# Nanobody design against a GAD-like domain-containing protein

The target was a GAD-like domain-containing protein from Actinomyces, possibly just one domain of it.

Target sequence: FGFDGFGQGRSWITDPVEWAPVVDAWLEGIDLPFPPQRWHCIARTTLGTMRLWGEISGPALDIDVIDGAIYPNASEAEDMTDPVVRERSGCINFTDPLEDLDDDEVTGRPLAVEGIERLGVPGADEVLGFVPPLSFGGQVSADRLSVQKAVPYLVGLAQSTPRYLGMDFMAAWGGA

Starting nanobody, numbered sequentially rather than by an antibody scheme: EVQLVESGGGLVQAGGSLRLSCVASGIPLGTYRQAWYRQPPGNERDWVATIPNEFTRYADSVKGRFTVSRDNAKNTLYLQMNSLEPEDTATYYCWDKITKIWGQGTLVTVSS

A model of the two together, with the target as the first chain:
């Protein structure tokens, strides 16, 4: 694997050093339900949704940059100080791909698919992003997407988008 | 099985109000994005409104008259429709971003 996108779901394995400023910007001021620790971006999608790996808690956070939501998943949290758990968690993460879930509000079609049709598949250092950001108004529509340099765009987006701790989906669903 | 079930549609005179409900089962609605759409008779499905609250957005034709809200304790999405016009006649659907599913729809008829 490298930092190239793979599969039809269009996700990339990310360089955690390169993406560290994005993680810092997106988590700034968020009171996470995990012990204090460093978090690393390990994967991202066409639209910039991210999966984060915690040095204590493993792959227990996703960031939806379209909605400004940081989603914890305590049921996926694992003790990364245990070598057996650390090895297994890496395998599990690799087989559970991150997806862009947004639909275009005008057409009803998948937003990322339409974005790629209009703008092409973004390169390893690029995302398709809204300019201006959705927090300034407007519909979720592919005709408002443009190709952006991923790291500077997502850092700036964190500063212009209300960010919030989202619901732990599995915990709210009764841990079923 | 994940389901969205709309209700609250019916016949109402112009100027009236209705409140639609969309009860979710099999998935918590939470803070994820949901939307209302409508399909007028013989026409394509049109976007009406999108939640979450921080970015709640409305189609221009309904802005100021419709309000979307969510009650997480009841796992229910609402659309409050006021000052209804005959042009609001449509089958109304809720939609969930996580599952990509649609409800079966509830018919609203606004008579003049």
């Amino acid at each position: 694997f490298g930092f190239d996108g793979f599969g039809q779901g269009r996700s990339w394995i990310t360089d955690p050093v390169e993406w560290a400023p994005v993680v810092d910007a997106w988590l700034e001021g968020i009171d996470l339900p995990f012990p204090p620790q460093r978090w690393h971006c390990i994967a991202r999608t066409t639209l910039g949704t991210m999966r984060l790996w915690g040095e204590i808690s493993g792959p227990a956070l996703d960031i939806d940059v379209i909605d400004g939501a940081i989603y914890p998943n305590a049921s996926e949290a694992e003790d990364m100080t245990d070598p057996v758990v650390r090895e297994r968690s890496g395998c599990i993460n690799f087989t559970d791909p991150l997806e862009d879930l947004d639909d275009d509000e005008v057409t009803g079609r998948p937003l990322a698919v339409e974005g790629i049709e209009r703008l092409g598949v973004p390169g390893a250092d690029e995302v398709l992003g809204f300019v201006p950001p959705l927090s300034f108004g407007g519909q979720v529509s592919a005709d408002r997407l443009s190709v952006q340099k991923a790291v500077p765009y997502l850092v700036g987006l964190a500063q212009s988008t209300p960010r919030y701790l989202g619901m732990d989906f599995m915990a709210a669903w009764g841990g079923a | 099985e994940v389901q969205l079930v709309e209700s609250g549609g019916g016949l109402v005179q112009a100027g009236g109000s209705l409140r639609l409900s969309c009860v979710a089962s099999g998935i918590p609605l939470g803070t994820y994005r949901q939307a209302w759409y409508r399909q007028p008779p013989g026409n394509e499905r049109d976007w009406v409104a999108t939640i979450p609250n921080e970015f709640t957005r409305y189609a221009d034709s309904v802005k100021g008259r419709f309000t979307v809200s969510r009650d997480n304790a009841k796992n229910t999405l609402y659309l409050q429709m006021n000052s209804l016009e005959p042009e609001d006649t449509a089958t109304y659907y809720c939609w969930d971003k996580i599952t990509k599913i649609w409800g079966q729809g509830t018919l609203v008829t606004v008579s003049s």

Every structure and outcome here reflects a model's prediction of the interface, not a laboratory measurement.

## 1. Position 57 in CDR2

We began with R57->N, and predicted affinity increased greatly. The arginine had formed a salt bridge with target E105 and rested against G138. The shorter asparagine instead hydrogen-bonded to the target backbone at L134 and lay against G137.

Over in CDR1, binder P28 and T31 gained backbone hydrogen bonds to target W173 and M167, respectively, so the benefit may have come partly from a resettling of the interface. This variant became the baseline.

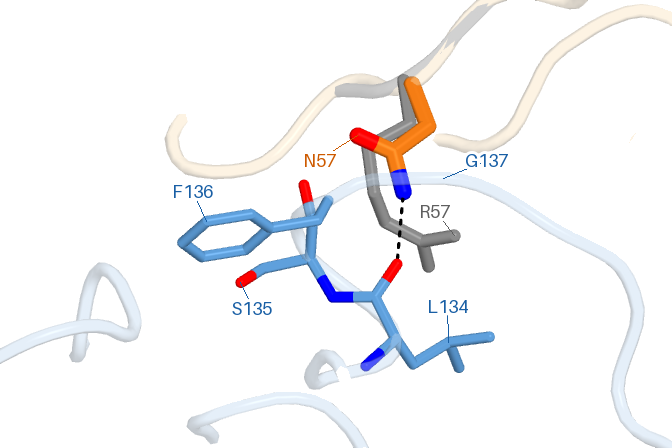
R57->N near target L134 and G137, with the old binder laid onto the new pose, the old side chain gray, the new one orange and target residues blue. Dashes in these pictures mark polar contacts in a single prediction; the discussion ignores those that don't recur across predictions.

## 2. Positions 32 and 33 in CDR1

With Y32->V/R33->T, the modelled interaction got much weaker, and no reliable pose emerged. The binder's tyrosine had nestled among target Y71, M167, F169 and W173, while its arginine had paired with acidic D67 and E105. Both replacements were shorter, and a positive charge was gone, but we could not tell which loss mattered. We kept the baseline.

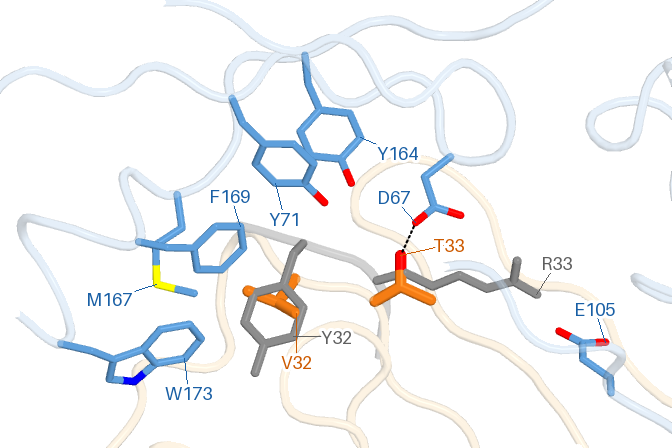
Y32->V/R33->T with target D67, Y71, E105, M167, F169 and W173.

## 3. Position 31 in CDR1

Next came T31->V, which sharply reduced predicted binding and was dropped. The threonine had touched target Y164 and G166 and shared a backbone hydrogen bond with M167. Valine, similar in shape but lacking the hydroxyl, lay against M167 and F169 instead.

Binder P28 also lost its hydrogen bond, and Y32 left target M167 and W173. The greasier side chain may have drawn CDR1 into a less favorable position.

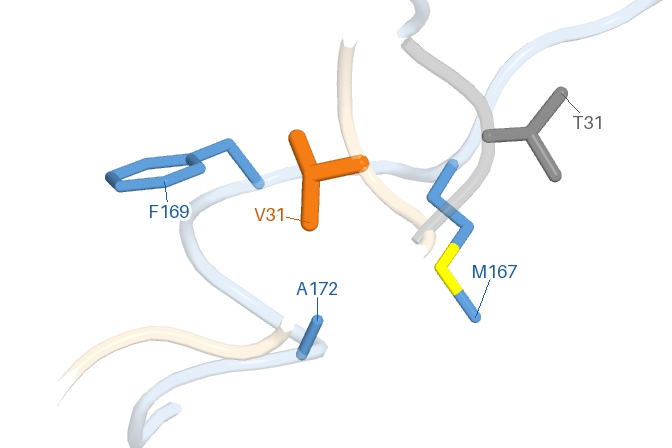
T31->V beside target M167, F169 and A172, with the old binder laid onto the new pose.

## 4. Positions 31 and 98

For T31->N/I98->L, predicted affinity fell steeply, and the baseline stood. Binder T31 had followed the target's Y164–M167 loop, and I98, in CDR3, had leaned on helical target residues F169 and W173. Both substitutions altered side-chain branching, but without a trustworthy pose we could not assign the loss to either.

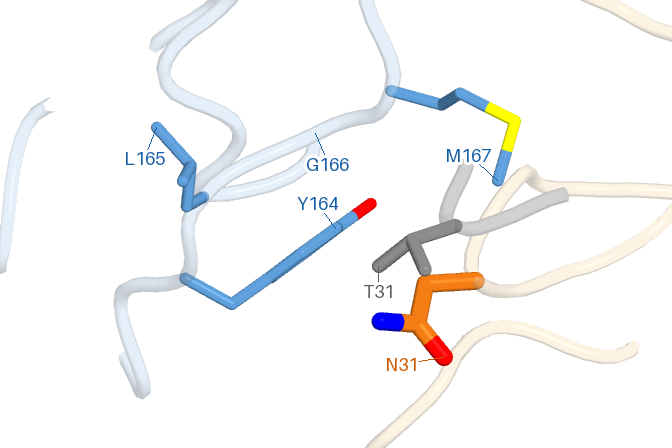
The T31->N substitution alongside target Y164, L165, G166 and M167.

## 5. Position 31 on its own

T31->R also made the modelled interaction far weaker. The complex could not be placed with confidence, so the variant was set aside. The binder's threonine had sat close to the backbone of an uncharged stretch of target loop, where a long, charged arginine was plausibly hard to accommodate.

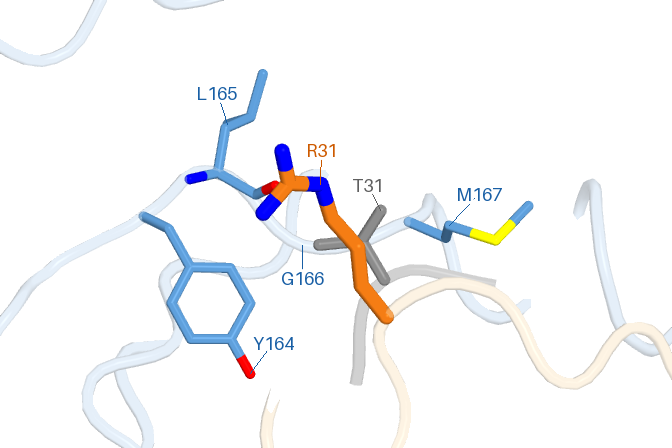
T31->R and the target segment from Y164 to M167.

## 6. Position 98 in CDR3

We then tried I98->V, and predicted binding was greatly reduced, with no dependable pose. Valine is only one carbon smaller than isoleucine, yet that extra reach may have been needed to meet the rings of target F169 and W173. The size of the loss was hard to explain from those contacts alone. Isoleucine stayed.

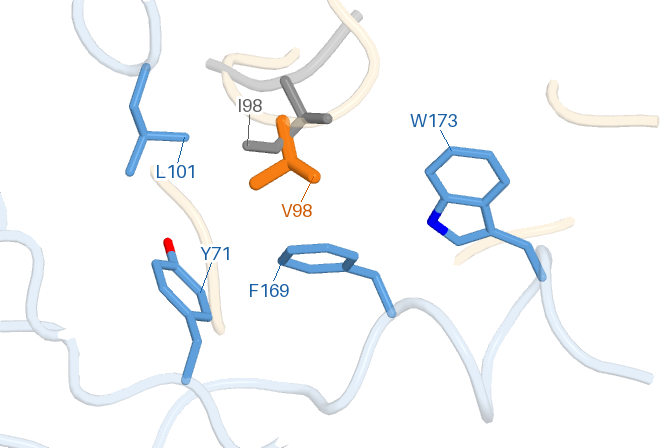
I98->V near target Y71, L101, F169 and W173.

## 7. Positions 55 and 57 in CDR2

The pair F55->Y/N57->H brought a large decrease in predicted affinity and was not kept. Binder F55 had contacted target D67, L134, S135 and P162, while N57 had bonded to the L134 backbone. An added hydroxyl or a bulkier ring could have disturbed that arrangement, though the pose was too uncertain to say.

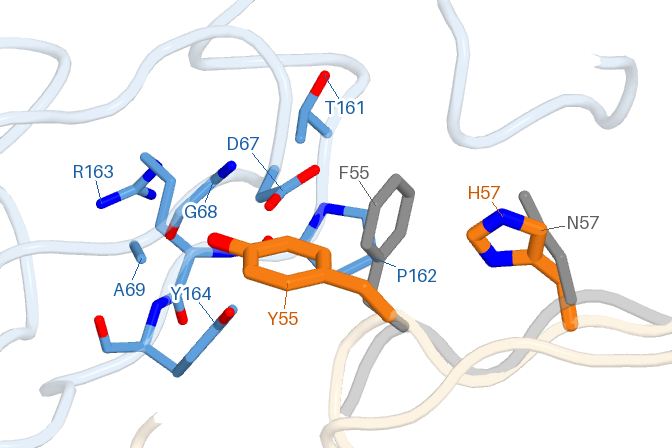
F55->Y/N57->H near target D67, P162 and Y164, with the variant laid onto the earlier design's pose.

## 8. Position 100 in CDR3

After K100->Y, the modelled interaction weakened drastically and no convincing pose remained. The binder's lysine had made a salt bridge with target D103 and a hydrogen bond to the backbone of target D100. A neutral aromatic ring could not supply that charge pairing, a likely handicap beside such an acidic loop. We retained lysine.

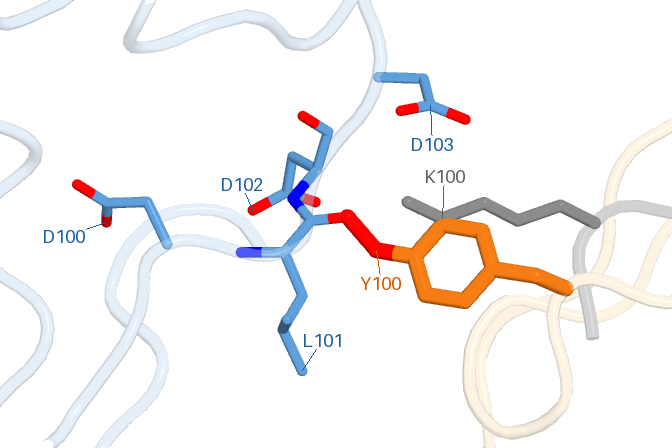
K100->Y beside target D100, L101, D102 and D103.

## 9. Positions 32 and 55

Combining Y32->G/F55->I reduced predicted binding severely. Glycine kept no consistent hold on the target patch around Y71 and F169, and isoleucine only grazed S135, where phenylalanine had also reached D67, L134 and P162.

Binder I27 and P28 lost interactions with target W173, and T31 left Y164. Packing seemed to have loosened broadly, though neither substitution could be singled out. The baseline remained.

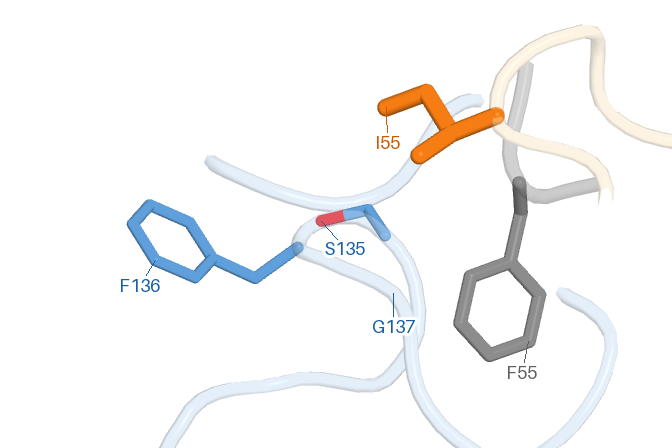
The F55->I substitution near target S135, F136 and G137, with the old binder laid onto the new pose.

## 10. Positions 52 and 57 in CDR2

With P52->N/N57->R, predicted affinity increased, giving us a new baseline. Proline had simply rested on target Y164. Asparagine kept that contact and added hydrogen bonds to Y164 and the D67 backbone, bridging neighboring target loops. The restored arginine traded the L134 bond for a salt bridge with target E105 and a hydrogen bond to the G138 backbone.

Binder T31 and Y32 gained hydrogen bonds to target Y164 and M167, respectively, although P28 let go of W173. This variant differed from the starting nanobody only by N52, so that residue accounted for its advantage over the start, probably through its polar amide.

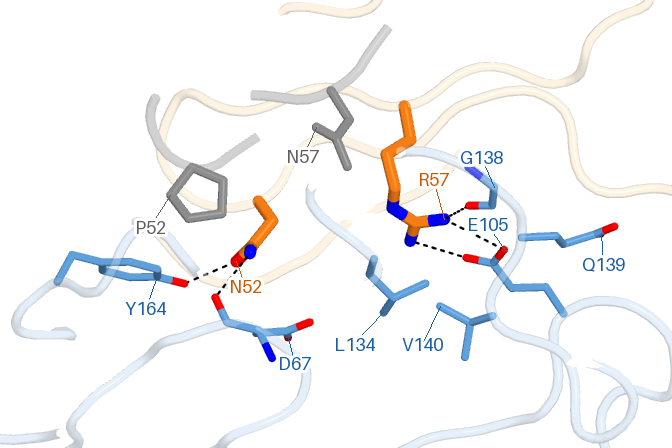
P52->N/N57->R with target D67, E105, G138 and Y164.

## 11. Positions 33 and 100

R33->L/K100->R left the modelled interaction much weaker and was discarded. Binder R33 had formed salt bridges with target D67, D102 and E105, whereas leucine merely touched D67. At binder position 100, arginine kept a hydrogen bond to the target's L101 backbone but lost lysine's pairing with D103.

Binder T31 also slipped off target Y164. The missing charge pairs offered a likely explanation, which new packing elsewhere apparently did not offset.

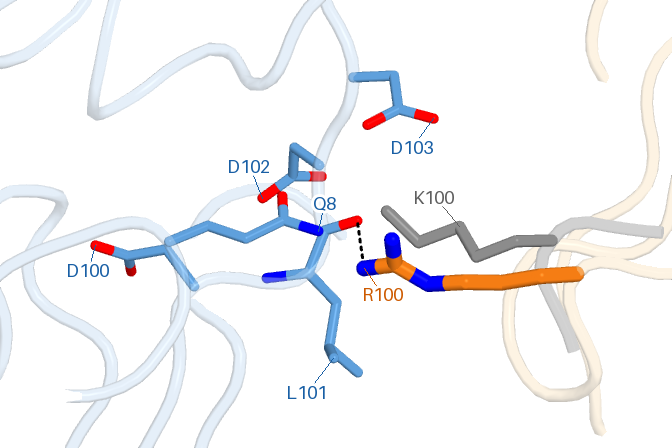
The K100->R substitution beside target D100, L101, D102 and D103.

## 12. Positions 28 and 31 in CDR1

Predicted binding was reduced by P28->A/T31->Y. Alanine preserved proline's contact with target M167 and added a backbone hydrogen bond with A172. Tyrosine lay against target G166 and M167, giving up threonine's packing and backbone bond with Y164. Losing that anchor may have outweighed the new bond, but the substitutions were not tested separately. Neither was carried forward.

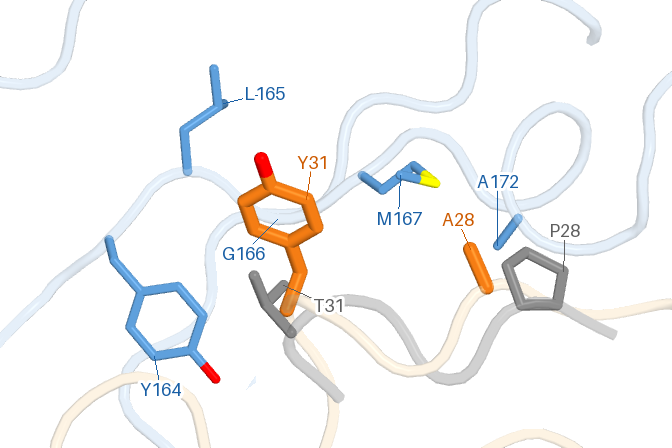
P28->A/T31->Y with target Y164, G166, M167 and A172.

## 13. Position 100 on its own

Tested alone, K100->R decreased predicted affinity, so lysine stayed. Arginine maintained the salt bridge with target D103 but lost the packing on L101 and D103 and the hydrogen bonds to the target backbone at D100 and L101. Charge alone was apparently not enough, and lysine's slimmer tip may have suited this loop better.

The larger loss in variant 11 suggested that removing binder R33 had carried a cost of its own.

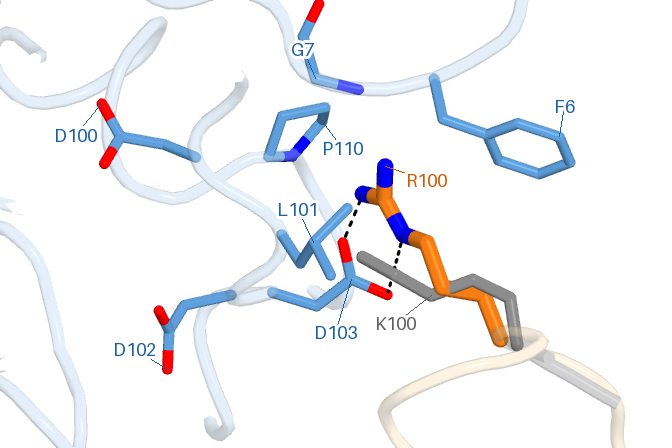
K100->R against the target segment from D100 to D103.

## 14. Positions 32 and 55 together

Under Y32->T/F55->R, the modelled interaction got stronger, and we adopted this variant as the baseline. Threonine gave up tyrosine's packing and hydrogen bond with target M167, but stayed against Y71 and picked up F169. Binder F55 had no consistent target contact in the outgoing baseline, whereas arginine reached P162.

Either adjustment could have helped, and the arginine showed no salt bridge to explain the gain. An aromatic ring was evidently dispensable at both positions in this setting.

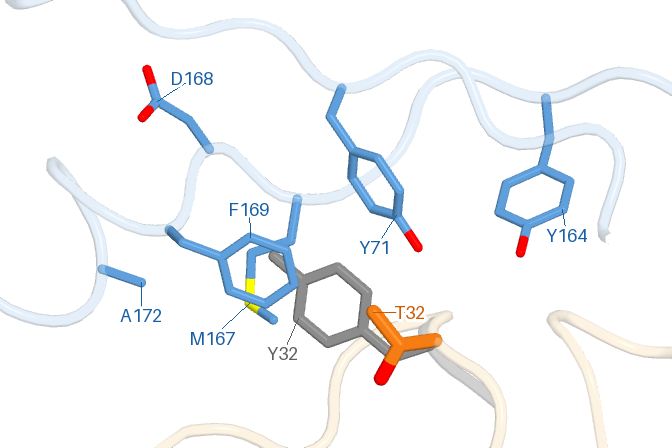
The Y32->T substitution among target Y71, Y164, M167 and F169.

## 15. Positions 31 and 100

T31->N/K100->R left predicted binding essentially unchanged. Asparagine preserved threonine's interactions with target Y164 and added hydrogen bonds to the L165 and M167 backbone. Arginine kept lysine's salt bridge with target D103 but lost the hydrogen bond to L101.

Since K100->R had been unfavorable on the previous baseline, gains and losses may have cancelled. Asparagine was at least tolerated here, unlike in the combination in variant 4. With no clear advantage, we kept the baseline.

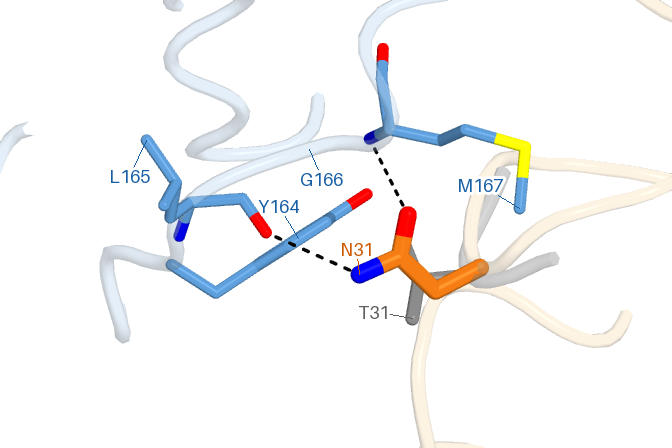
The T31->N substitution along target Y164, L165, G166 and M167.

## 16. Positions 50 and 57 in CDR2

For T50->V/R57->W, predicted affinity decreased greatly, and neither substitution was kept. Threonine had hydrogen-bonded to target E105, which valine only brushed. Tryptophan rested on target G137, without arginine's salt bridge to E105 or its bond to the G138 backbone.

Binder R33 switched from target D102 to E105, perhaps compensating. Both polar partners favored at position 57 so far, arginine and asparagine, had bonded to the target backbone, and this more hydrophobic pair seemed poorly suited to the site.

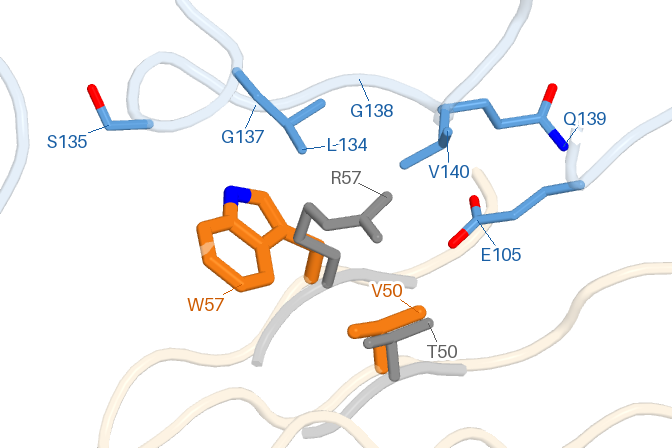
T50->V/R57->W near target E105, G137 and G138.

## What the predictions favored

The best design was variant 14, carrying Y32->T/P52->N/F55->R relative to the start. Its predicted binding was greatly improved, and its interface was modelled with confidence.

Final sequence: EVQLVESGGGLVQAGGSLRLSCVASGIPLGTTRQAWYRQPPGNERDWVATINNERTRYADSVKGRFTVSRDNAKNTLYLQMNSLEPEDTATYYCWDKITKIWGQGTLVTVSS

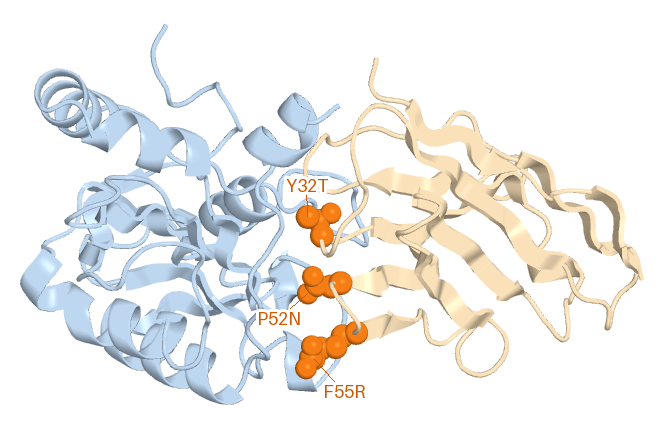
The whole final complex, with the target pale blue, the binder pale orange and side chains that differ from the start as orange spheres.

The predictions favored positive charges facing the target's acidic residues. Binder R33 paired with D67 and D102, K100 with D103, and R57 with E105, although asparagine also served at position 57. Binder K97, never varied, engaged target D64, D67 and D102.

They also favored compact polar side chains, with binder T50 bonding to target E105, N52 bridging D67 and Y164, and T31 lying along Y164. Hydrophobic packing came from binder I98 on target F169, T32 on Y71 and F169, R55 on P162, and the unchanged I27 and W47 on W173 and Q139, respectively.

What the models disfavored was shortening binder I98, replacing K100 with tyrosine or with arginine alone, and placing valine or arginine at position 31. Combinations that removed R33 or made positions 50 and 57 hydrophobic also fared poorly.